Engineer: The target is a bacterial carrier domain-containing protein: MTSLPITRTDLSHLVIESLRDILDQSGRPAPDRIDESTLLFGKGALLDSLALVTMVVDLEQRLEETFGITLTLADDRAMSQRNSPFRSIGALVDYLMQLIDEETGRD

The starting design is an 82-residue minibinder: MNESLLARLVRFIREAALRGVPERLKGAYRLNVTLIRAIAGLDDPLWREQKRQLYAIRPALEEAYVEVDRELRAQGRSMENA

In silico complex, binder last:
Amino acid sequence: MTSLPITRTDLSHLVIESLRDILDQSGRPAPDRIDESTLLFGKGALLDSLALVTMVVDLEQRLEETFGITLTLADDRAMSQRNSPFRSIGALVDYLMQLIDEETGRD
Amino acid sequence: MNESLLARLVRFIREAALRGVPERLKGAYRLNVTLIRAIAGLDDPLWREQKRQLYAIRPALEEAYVEVDRELRAQGRSMENA
């Protein structure tokens, strides 16, 4: 059986939706424009530590609900990377693509 | 009534663990520990606040683990084999 490929656009939309939901729940206004250059965590970024941890768990849930895959985003691979996958939306989407390719065998 | 972000986090990981997906709690705990270590040497006001938040998250996750494990053990299960 062949499923449709999970695209970068699918992941970007999913990440942006999660970000907007977390910001809304934090009582913070979302920027009008959110794209892959948007900074998530660190200096100048939108999320504090609590929001980041919550968003990571939220994304794991959304990935399971939307695509039927169970991933752990905060594993040893994420923690060993020189550049944090949590720095920006683009970095996070890149990391998600990598994890999904490994999980589905689409390397 | 708005649920605080910490309460939402705890609810998500508790519900997942009770459904047999303890990895979300374990992953959140590992991320918390890793973030604390990554910013340990940073002292400006931004990073002090981030450390405070991470220190507040840890006991909430530990308490959730204990509570979920107790509930699972009442059913003949545990966080280790949920």

How does it sit?

Analyst: The structures and binding effects are all predictions, not measurements, and may be mistaken. Binder helix 1 lays Leu5, Leu6, Leu9, Phe12 and Ile13 along the target's Leu50 to Val57 stretch, while Arg8 forms salt bridges with target Asp21 and Asp58. Helix 2 reaches target Leu52, Glu64 and Met79. Helix 3 meets the target around Phe41, Lys43 and Asp48.

Engineer: What does p.Leu5Phe/p.Leu6Gln do to the binder?

Analyst: Predicted binding is greatly reduced. Both leucines rest against target Leu50, and the variant cannot be placed reliably. Crowding by phenylalanine or glutamine's polarity could be responsible.

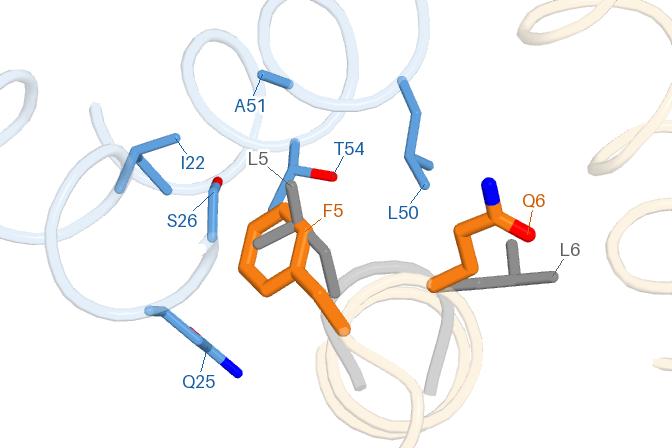
The p.Leu5Phe/p.Leu6Gln variant is laid onto the earlier pose near target Ile22, Leu50 and Thr54, with old side chains gray, new ones orange and target residues blue. These views use one predicted model apiece and draw its polar contacts as dashes; a bond that most other predictions lack is treated as absent in the text.

Engineer: And p.Leu46Tyr, in helix 3?

Analyst: It is expected to help greatly, and becomes the parent sequence. Leucine touches only target Lys43. Tyrosine also covers target Gly42 and hydrogen-bonds to its backbone, while binder Asp44 gains a salt bridge to Lys43. A ring tipped with a hydroxyl seems well suited to this loop.

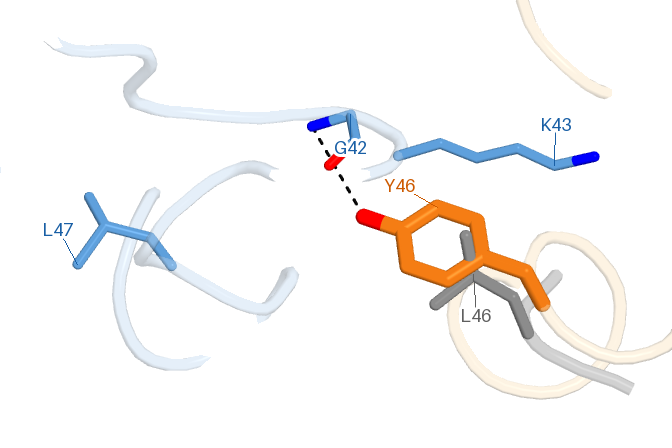
Substitution p.Leu46Tyr is shown with target Gly42, Lys43 and Leu47.

Engineer: What about p.Asn32Thr, in helix 2?

Analyst: Predicted binding is essentially unchanged, so the parent sequence stays. Asparagine has no lasting target contact, and threonine merely grazes target Val53.

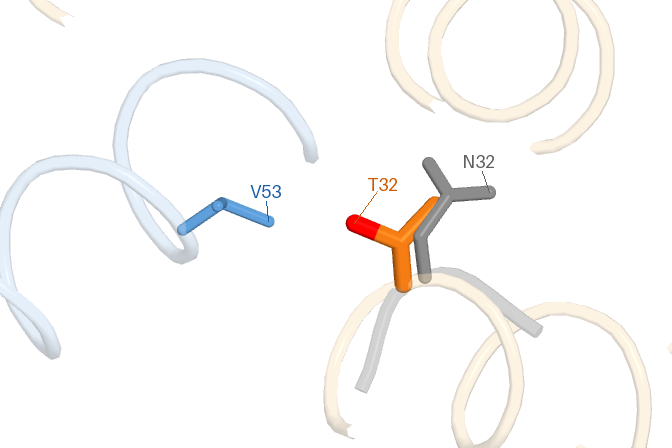
Substitution p.Asn32Thr appears beside target Val53.

Engineer: How does p.Leu6Lys/p.Arg24Gln fare?

Analyst: It comes out behind in the prediction. Lys6 gives up most of leucine's contact with target Leu50. In helix 2, Gln24 lies against target Glu60, without arginine's salt bridge to target Glu64. Either loss could matter.

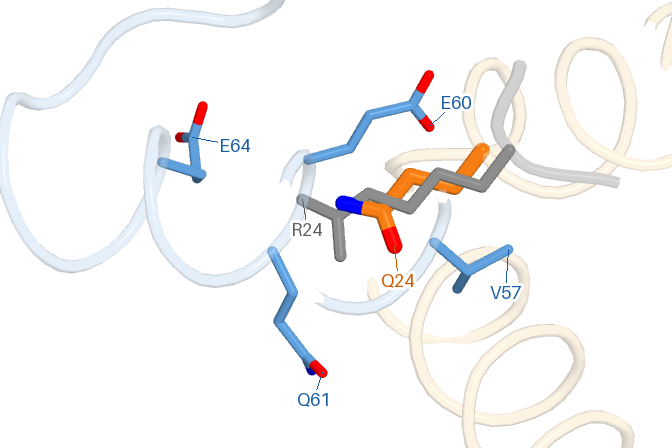
Substitution p.Arg24Gln is drawn with target Val57, Glu60, Gln61 and Glu64.

Engineer: And p.Glu23His/p.Leu54Thr?

Analyst: That design is predicted to destabilize the complex severely. His23 gains contact with target Thr70, and Thr54 hydrogen-bonds to target Ser49 where leucine simply rests against it, but binder Ile13 loses target Val57. A polar group may be costly at 54, though the pair leaves the cause open.

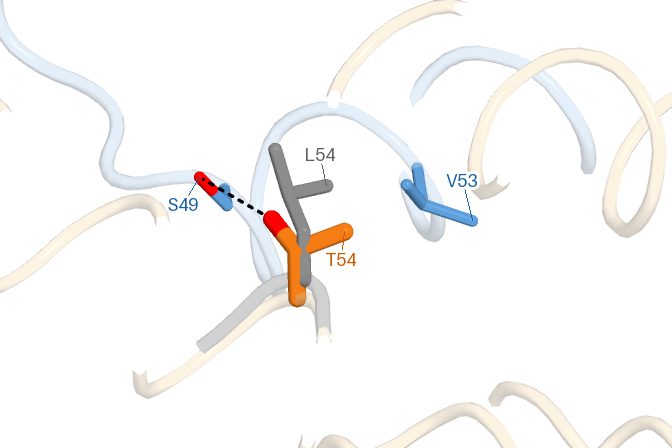
Substitution p.Leu54Thr is shown near target Ser49 and Val53.

Engineer: What happens with p.Asn2Asp/p.Gln53Glu?

Analyst: It is expected to hurt. Binder position 2 loses only faint contacts. Gln53 hydrogen-bonds to target Asp48, whereas glutamate puts a negative charge beside that acid, so repulsion is a plausible cause.

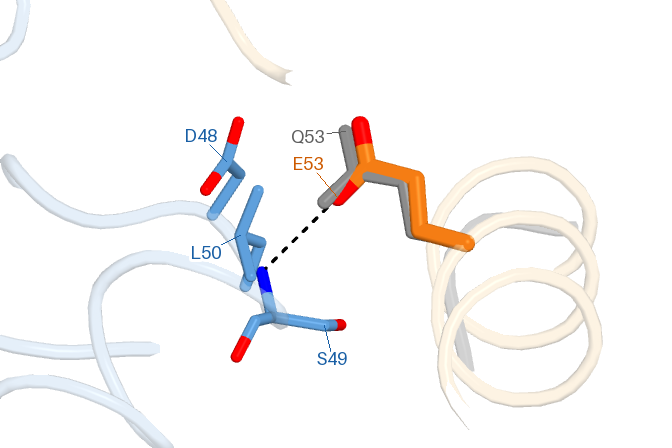
Substitution p.Gln53Glu appears with target Asp48, Ser49 and Leu50.

Engineer: And p.Arg19His/p.Glu23Leu?

Analyst: Predicted binding is reduced. Neither original residue holds a steady target contact, and afterward Leu23 only brushes target Thr70. The contacts don't explain the drop.

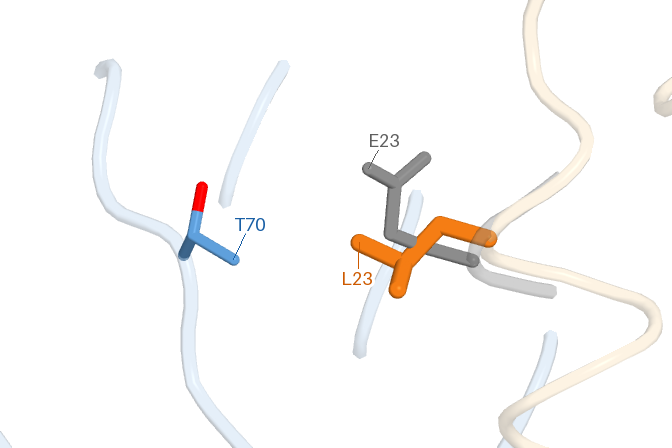
Substitution p.Glu23Leu is shown near target Thr70, with the old binder laid onto the new pose.

Engineer: What of p.Asn2Thr/p.Arg8His?

Analyst: This design falls behind in the prediction. Arg8 pairs with target Asp21 and Asp58 and hydrogen-bonds to target Gln25. Histidine, shorter and mostly neutral, keeps none of that, and binder Leu5 also loses Gln25. This probably matters more than the faint contacts lost at position 2.

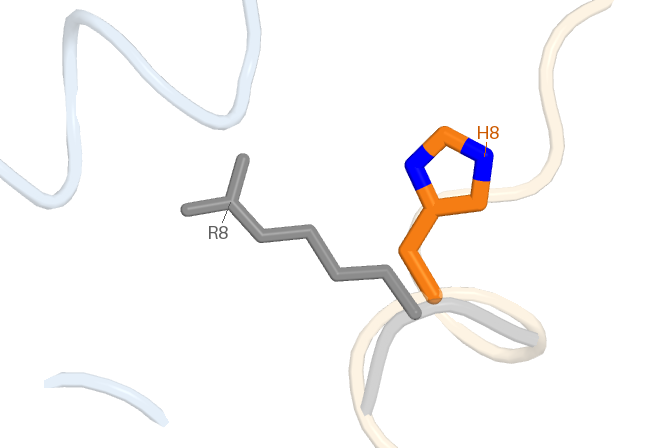
Substitution p.Arg8His is shown with the old binder laid onto the new pose and no target residue close enough to draw.

Engineer: How about p.Ser4Glu/p.Ile13Thr, in helix 1?

Analyst: Predicted binding is improved, and both substitutions join the parent sequence. Position 4 still skims target Gln25, position 13 still meets target Val57, and binder Leu9 loses target Thr54. Nothing there accounts for the gain or assigns it to either substitution.

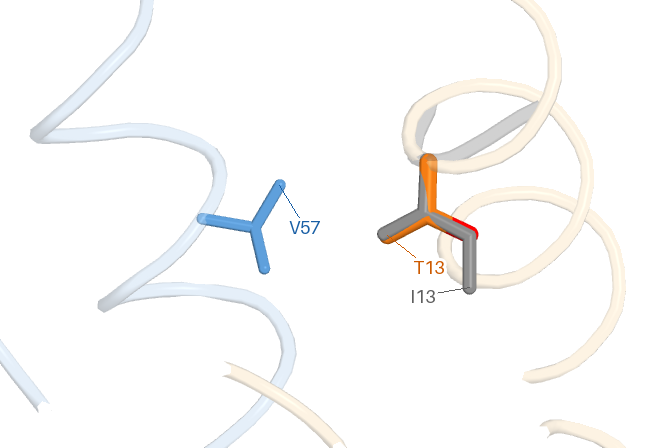
Substitution p.Ile13Thr is drawn beside target Val57.

Engineer: And p.Glu23Gln/p.Gln53Ile?

Analyst: It comes out about level in the prediction and isn't kept. Position 23 shifts a glancing contact from target Thr72 to Glu60. Ile53 lies against target Asp48, Ser49 and Leu50 without glutamine's hydrogen bonds. Those bonds thus look replaceable, which supports charge as the trouble with glutamate.

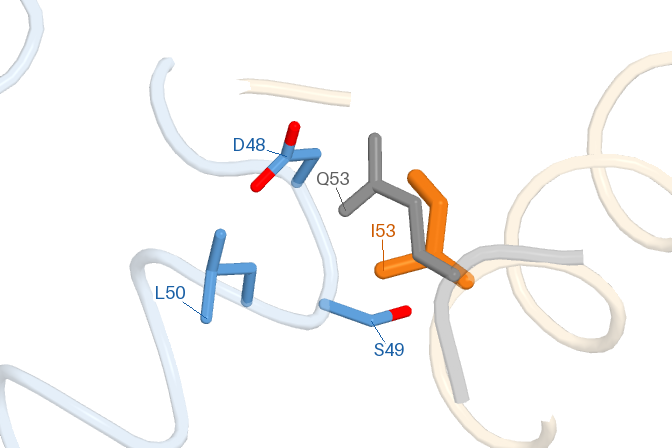
Substitution p.Gln53Ile appears with target Asp48, Ser49 and Leu50.

Engineer: What does p.Leu6Ile/p.Leu35Arg do?

Analyst: It is expected to hurt badly. Ile6 retains target Leu50, but Arg35 leaves target Leu52 for Met79, and binder Met1, Leu5 and Leu31 each shed some of their old contacts. Placing a charge on this hydrophobic patch is the likelier cause, though it isn't isolated.

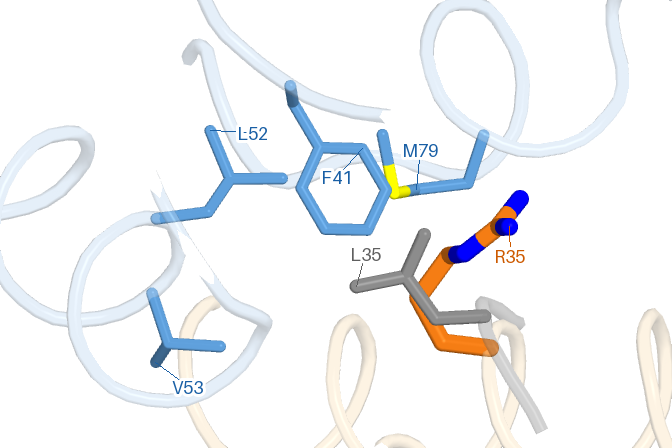
Substitution p.Leu35Arg is shown among target Phe41, Leu52, Val53 and Met79.

Engineer: And p.Glu4Ala by itself?

Analyst: Predicted binding is about the same, so Glu4 stays. Alanine drops the light touch on target Gln25, suggesting that the earlier gain doesn't depend on glutamate's charge.

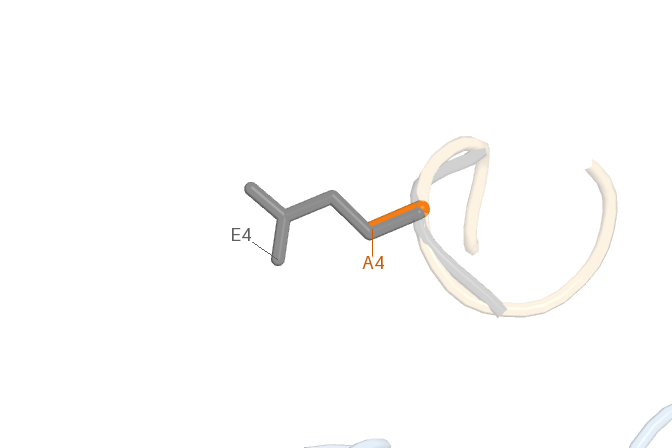
Substitution p.Glu4Ala is shown with no target residue near enough to draw.

Engineer: What about p.Glu4Asp/p.Leu54Val?

Analyst: It is expected neither to help nor to hurt, and is set aside. Asp4 still grazes target Gln25, while Val54 has less contact with target Ser49 than leucine does. Valine resembles threonine in shape, so its tolerance hints that the earlier penalty comes from Thr54's hydroxyl or the accompanying His23.

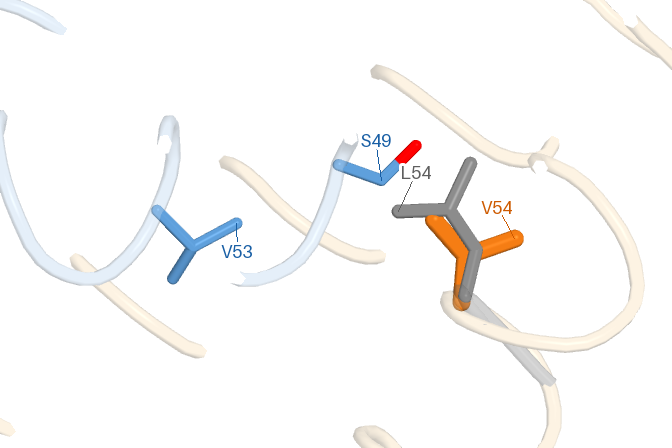
Substitution p.Leu54Val is drawn near target Ser49 and Val53.

Engineer: How does p.Tyr46Phe/p.Gln50His compare?

Analyst: It is predicted to destabilize the complex. His50 preserves glutamine's hydrogen bonding with target Ser49 and adds contact with target Phe41. Phe46 still covers target Gly42 and Lys43 but loses the bond to Gly42's backbone. That points to tyrosine's hydroxyl, although histidine may contribute.

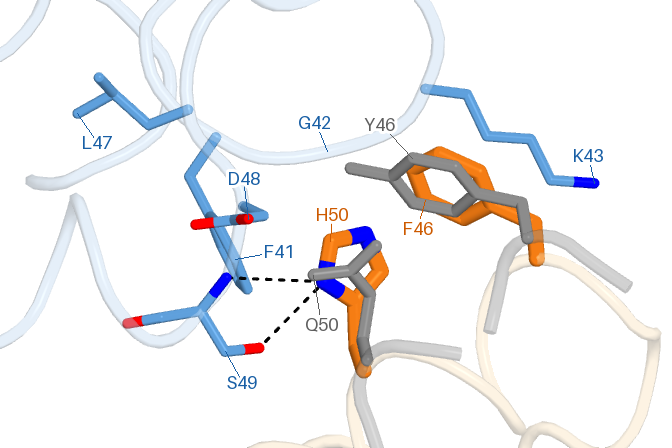
Substitutions p.Tyr46Phe/p.Gln50His appear with target Phe41, Gly42, Lys43, Asp48 and Ser49.

Engineer: And p.Leu5Thr?

Analyst: Predicted binding hardly moves, and Leu5 remains. Threonine keeps target Leu50 but lets go of Gln25, Ala51 and Thr54, and binder Arg8 loses its bridge to target Asp58. Even a well-connected residue can apparently be dispensable.

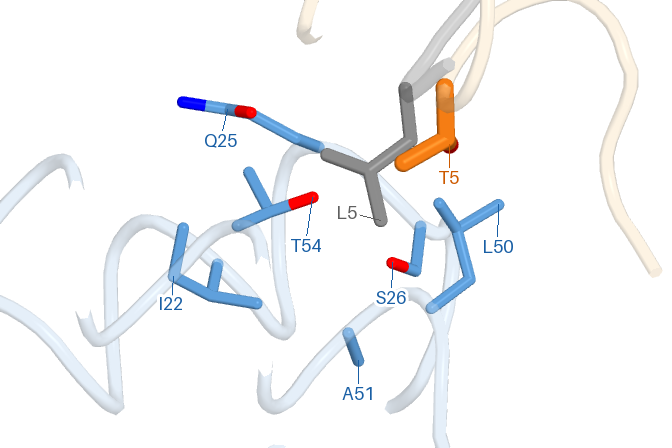
Substitution p.Leu5Thr is shown among target Gln25, Leu50, Ala51 and Thr54.

Engineer: What happens with p.Asn32Thr/p.Thr34Ala?

Analyst: It comes out ahead in the prediction and becomes the parent sequence. Thr32 brushes target Val53, and Ala34 meets target Met79 as threonine does. Since p.Asn32Thr alone is neutral in an earlier parent sequence, Ala34 or the combination probably supplies the gain. Alanine favors helices and may better suit the nonpolar methionine.

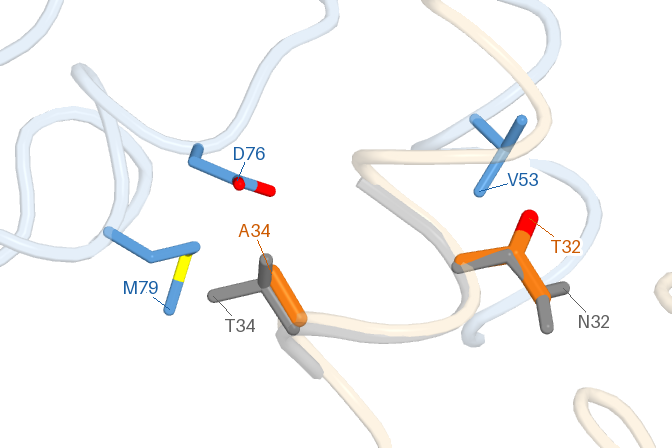
Substitutions p.Asn32Thr/p.Thr34Ala are drawn with target Val53, Asp76 and Met79.

Engineer: And p.Trp47Lys/p.Leu54Tyr?

Analyst: Predicted binding is reduced. Trp47 covers target Phe41 and Gly42, and Leu54 meets target Ser49, but neither replacement holds a contact. Binder Tyr46 also loses Gly42, and Asp44 its bridge to target Lys43, so tryptophan may help seat its neighbors on this loop.

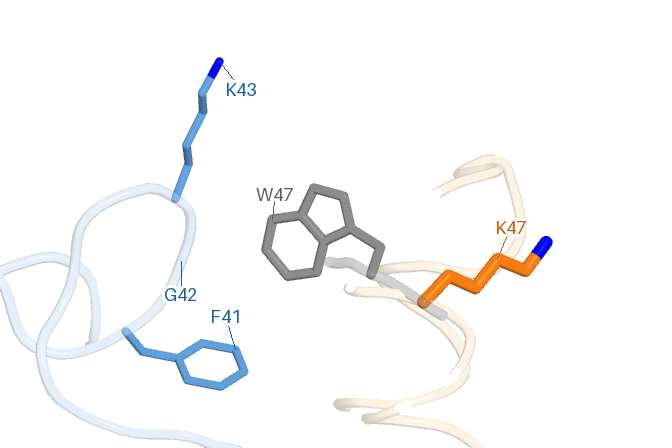
Substitution p.Trp47Lys appears beside target Phe41, Gly42 and Lys43.

Engineer: What about p.Leu9Met/p.Thr13Leu?

Analyst: The prediction is roughly a tie, leaving the parent sequence in place. Met9 keeps target Val53 and trades Val57 for Thr54, while Leu13 stays on Val57. Binder Arg8 loses its salt bridges without an evident net cost, which cautions against calling them essential.

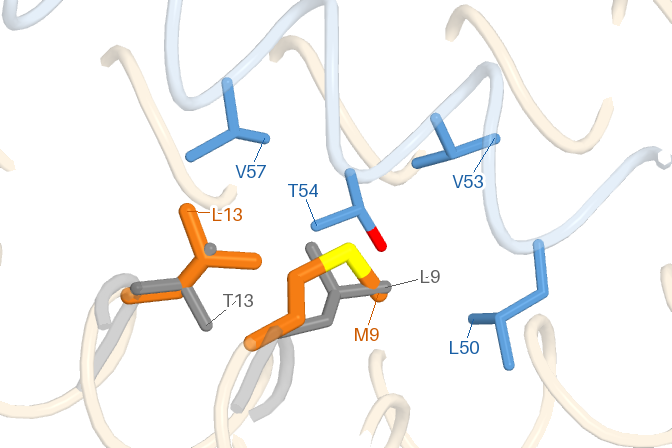
Substitutions p.Leu9Met/p.Thr13Leu are shown with target Leu50, Val53, Thr54 and Val57.

Engineer: Which design is best overall?

Analyst: The one carrying p.Ser4Glu/p.Ile13Thr/p.Asn32Thr/p.Thr34Ala/p.Leu46Tyr comes out far ahead of the start in the prediction, with a confidently modelled interface. Its sequence is: MNEELLARLVRFTREAALRGVPERLKGAYRLTVALIRAIAGLDDPYWREQKRQLYAIRPALEEAYVEVDRELRAQGRSMENA

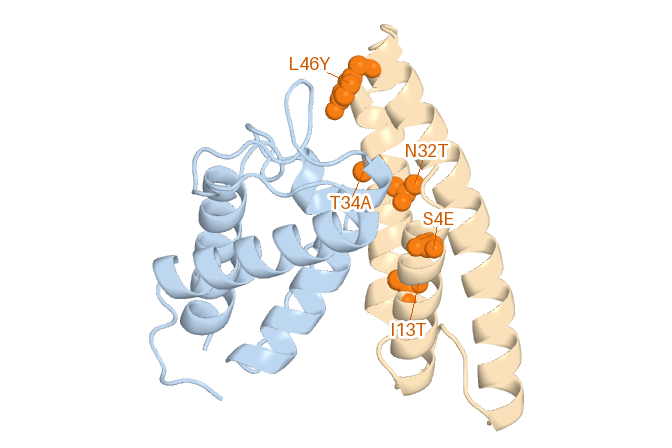
The whole final complex has the target pale blue, the binder pale orange and side chains that differ from the start as orange spheres.

Engineer: So what does this target want from a binder?

Analyst: Most clearly, the predictions favor tyrosine at binder position 46, reaching the backbone of target Gly42, with Trp47 beside it and Gln50 bonding to target Ser49. They favor hydrophobic Leu6, Leu9, Phe12, Leu31 and Leu35 over the target's Leu50 to Val57 stretch, and small Ala34 against target Met79. Arginines at binder positions 8 and 24 appear to suit the target's acids, while positions 4 and 13 tolerate variety. Position 53 accepts glutamine or isoleucine, and 54 leucine or valine.

They disfavor an acid facing target Asp48, a charge at binder position 35 or 47, polar residues at 6, and threonine or tyrosine at 54. Each of those warnings comes from paired substitutions, so it remains an inference.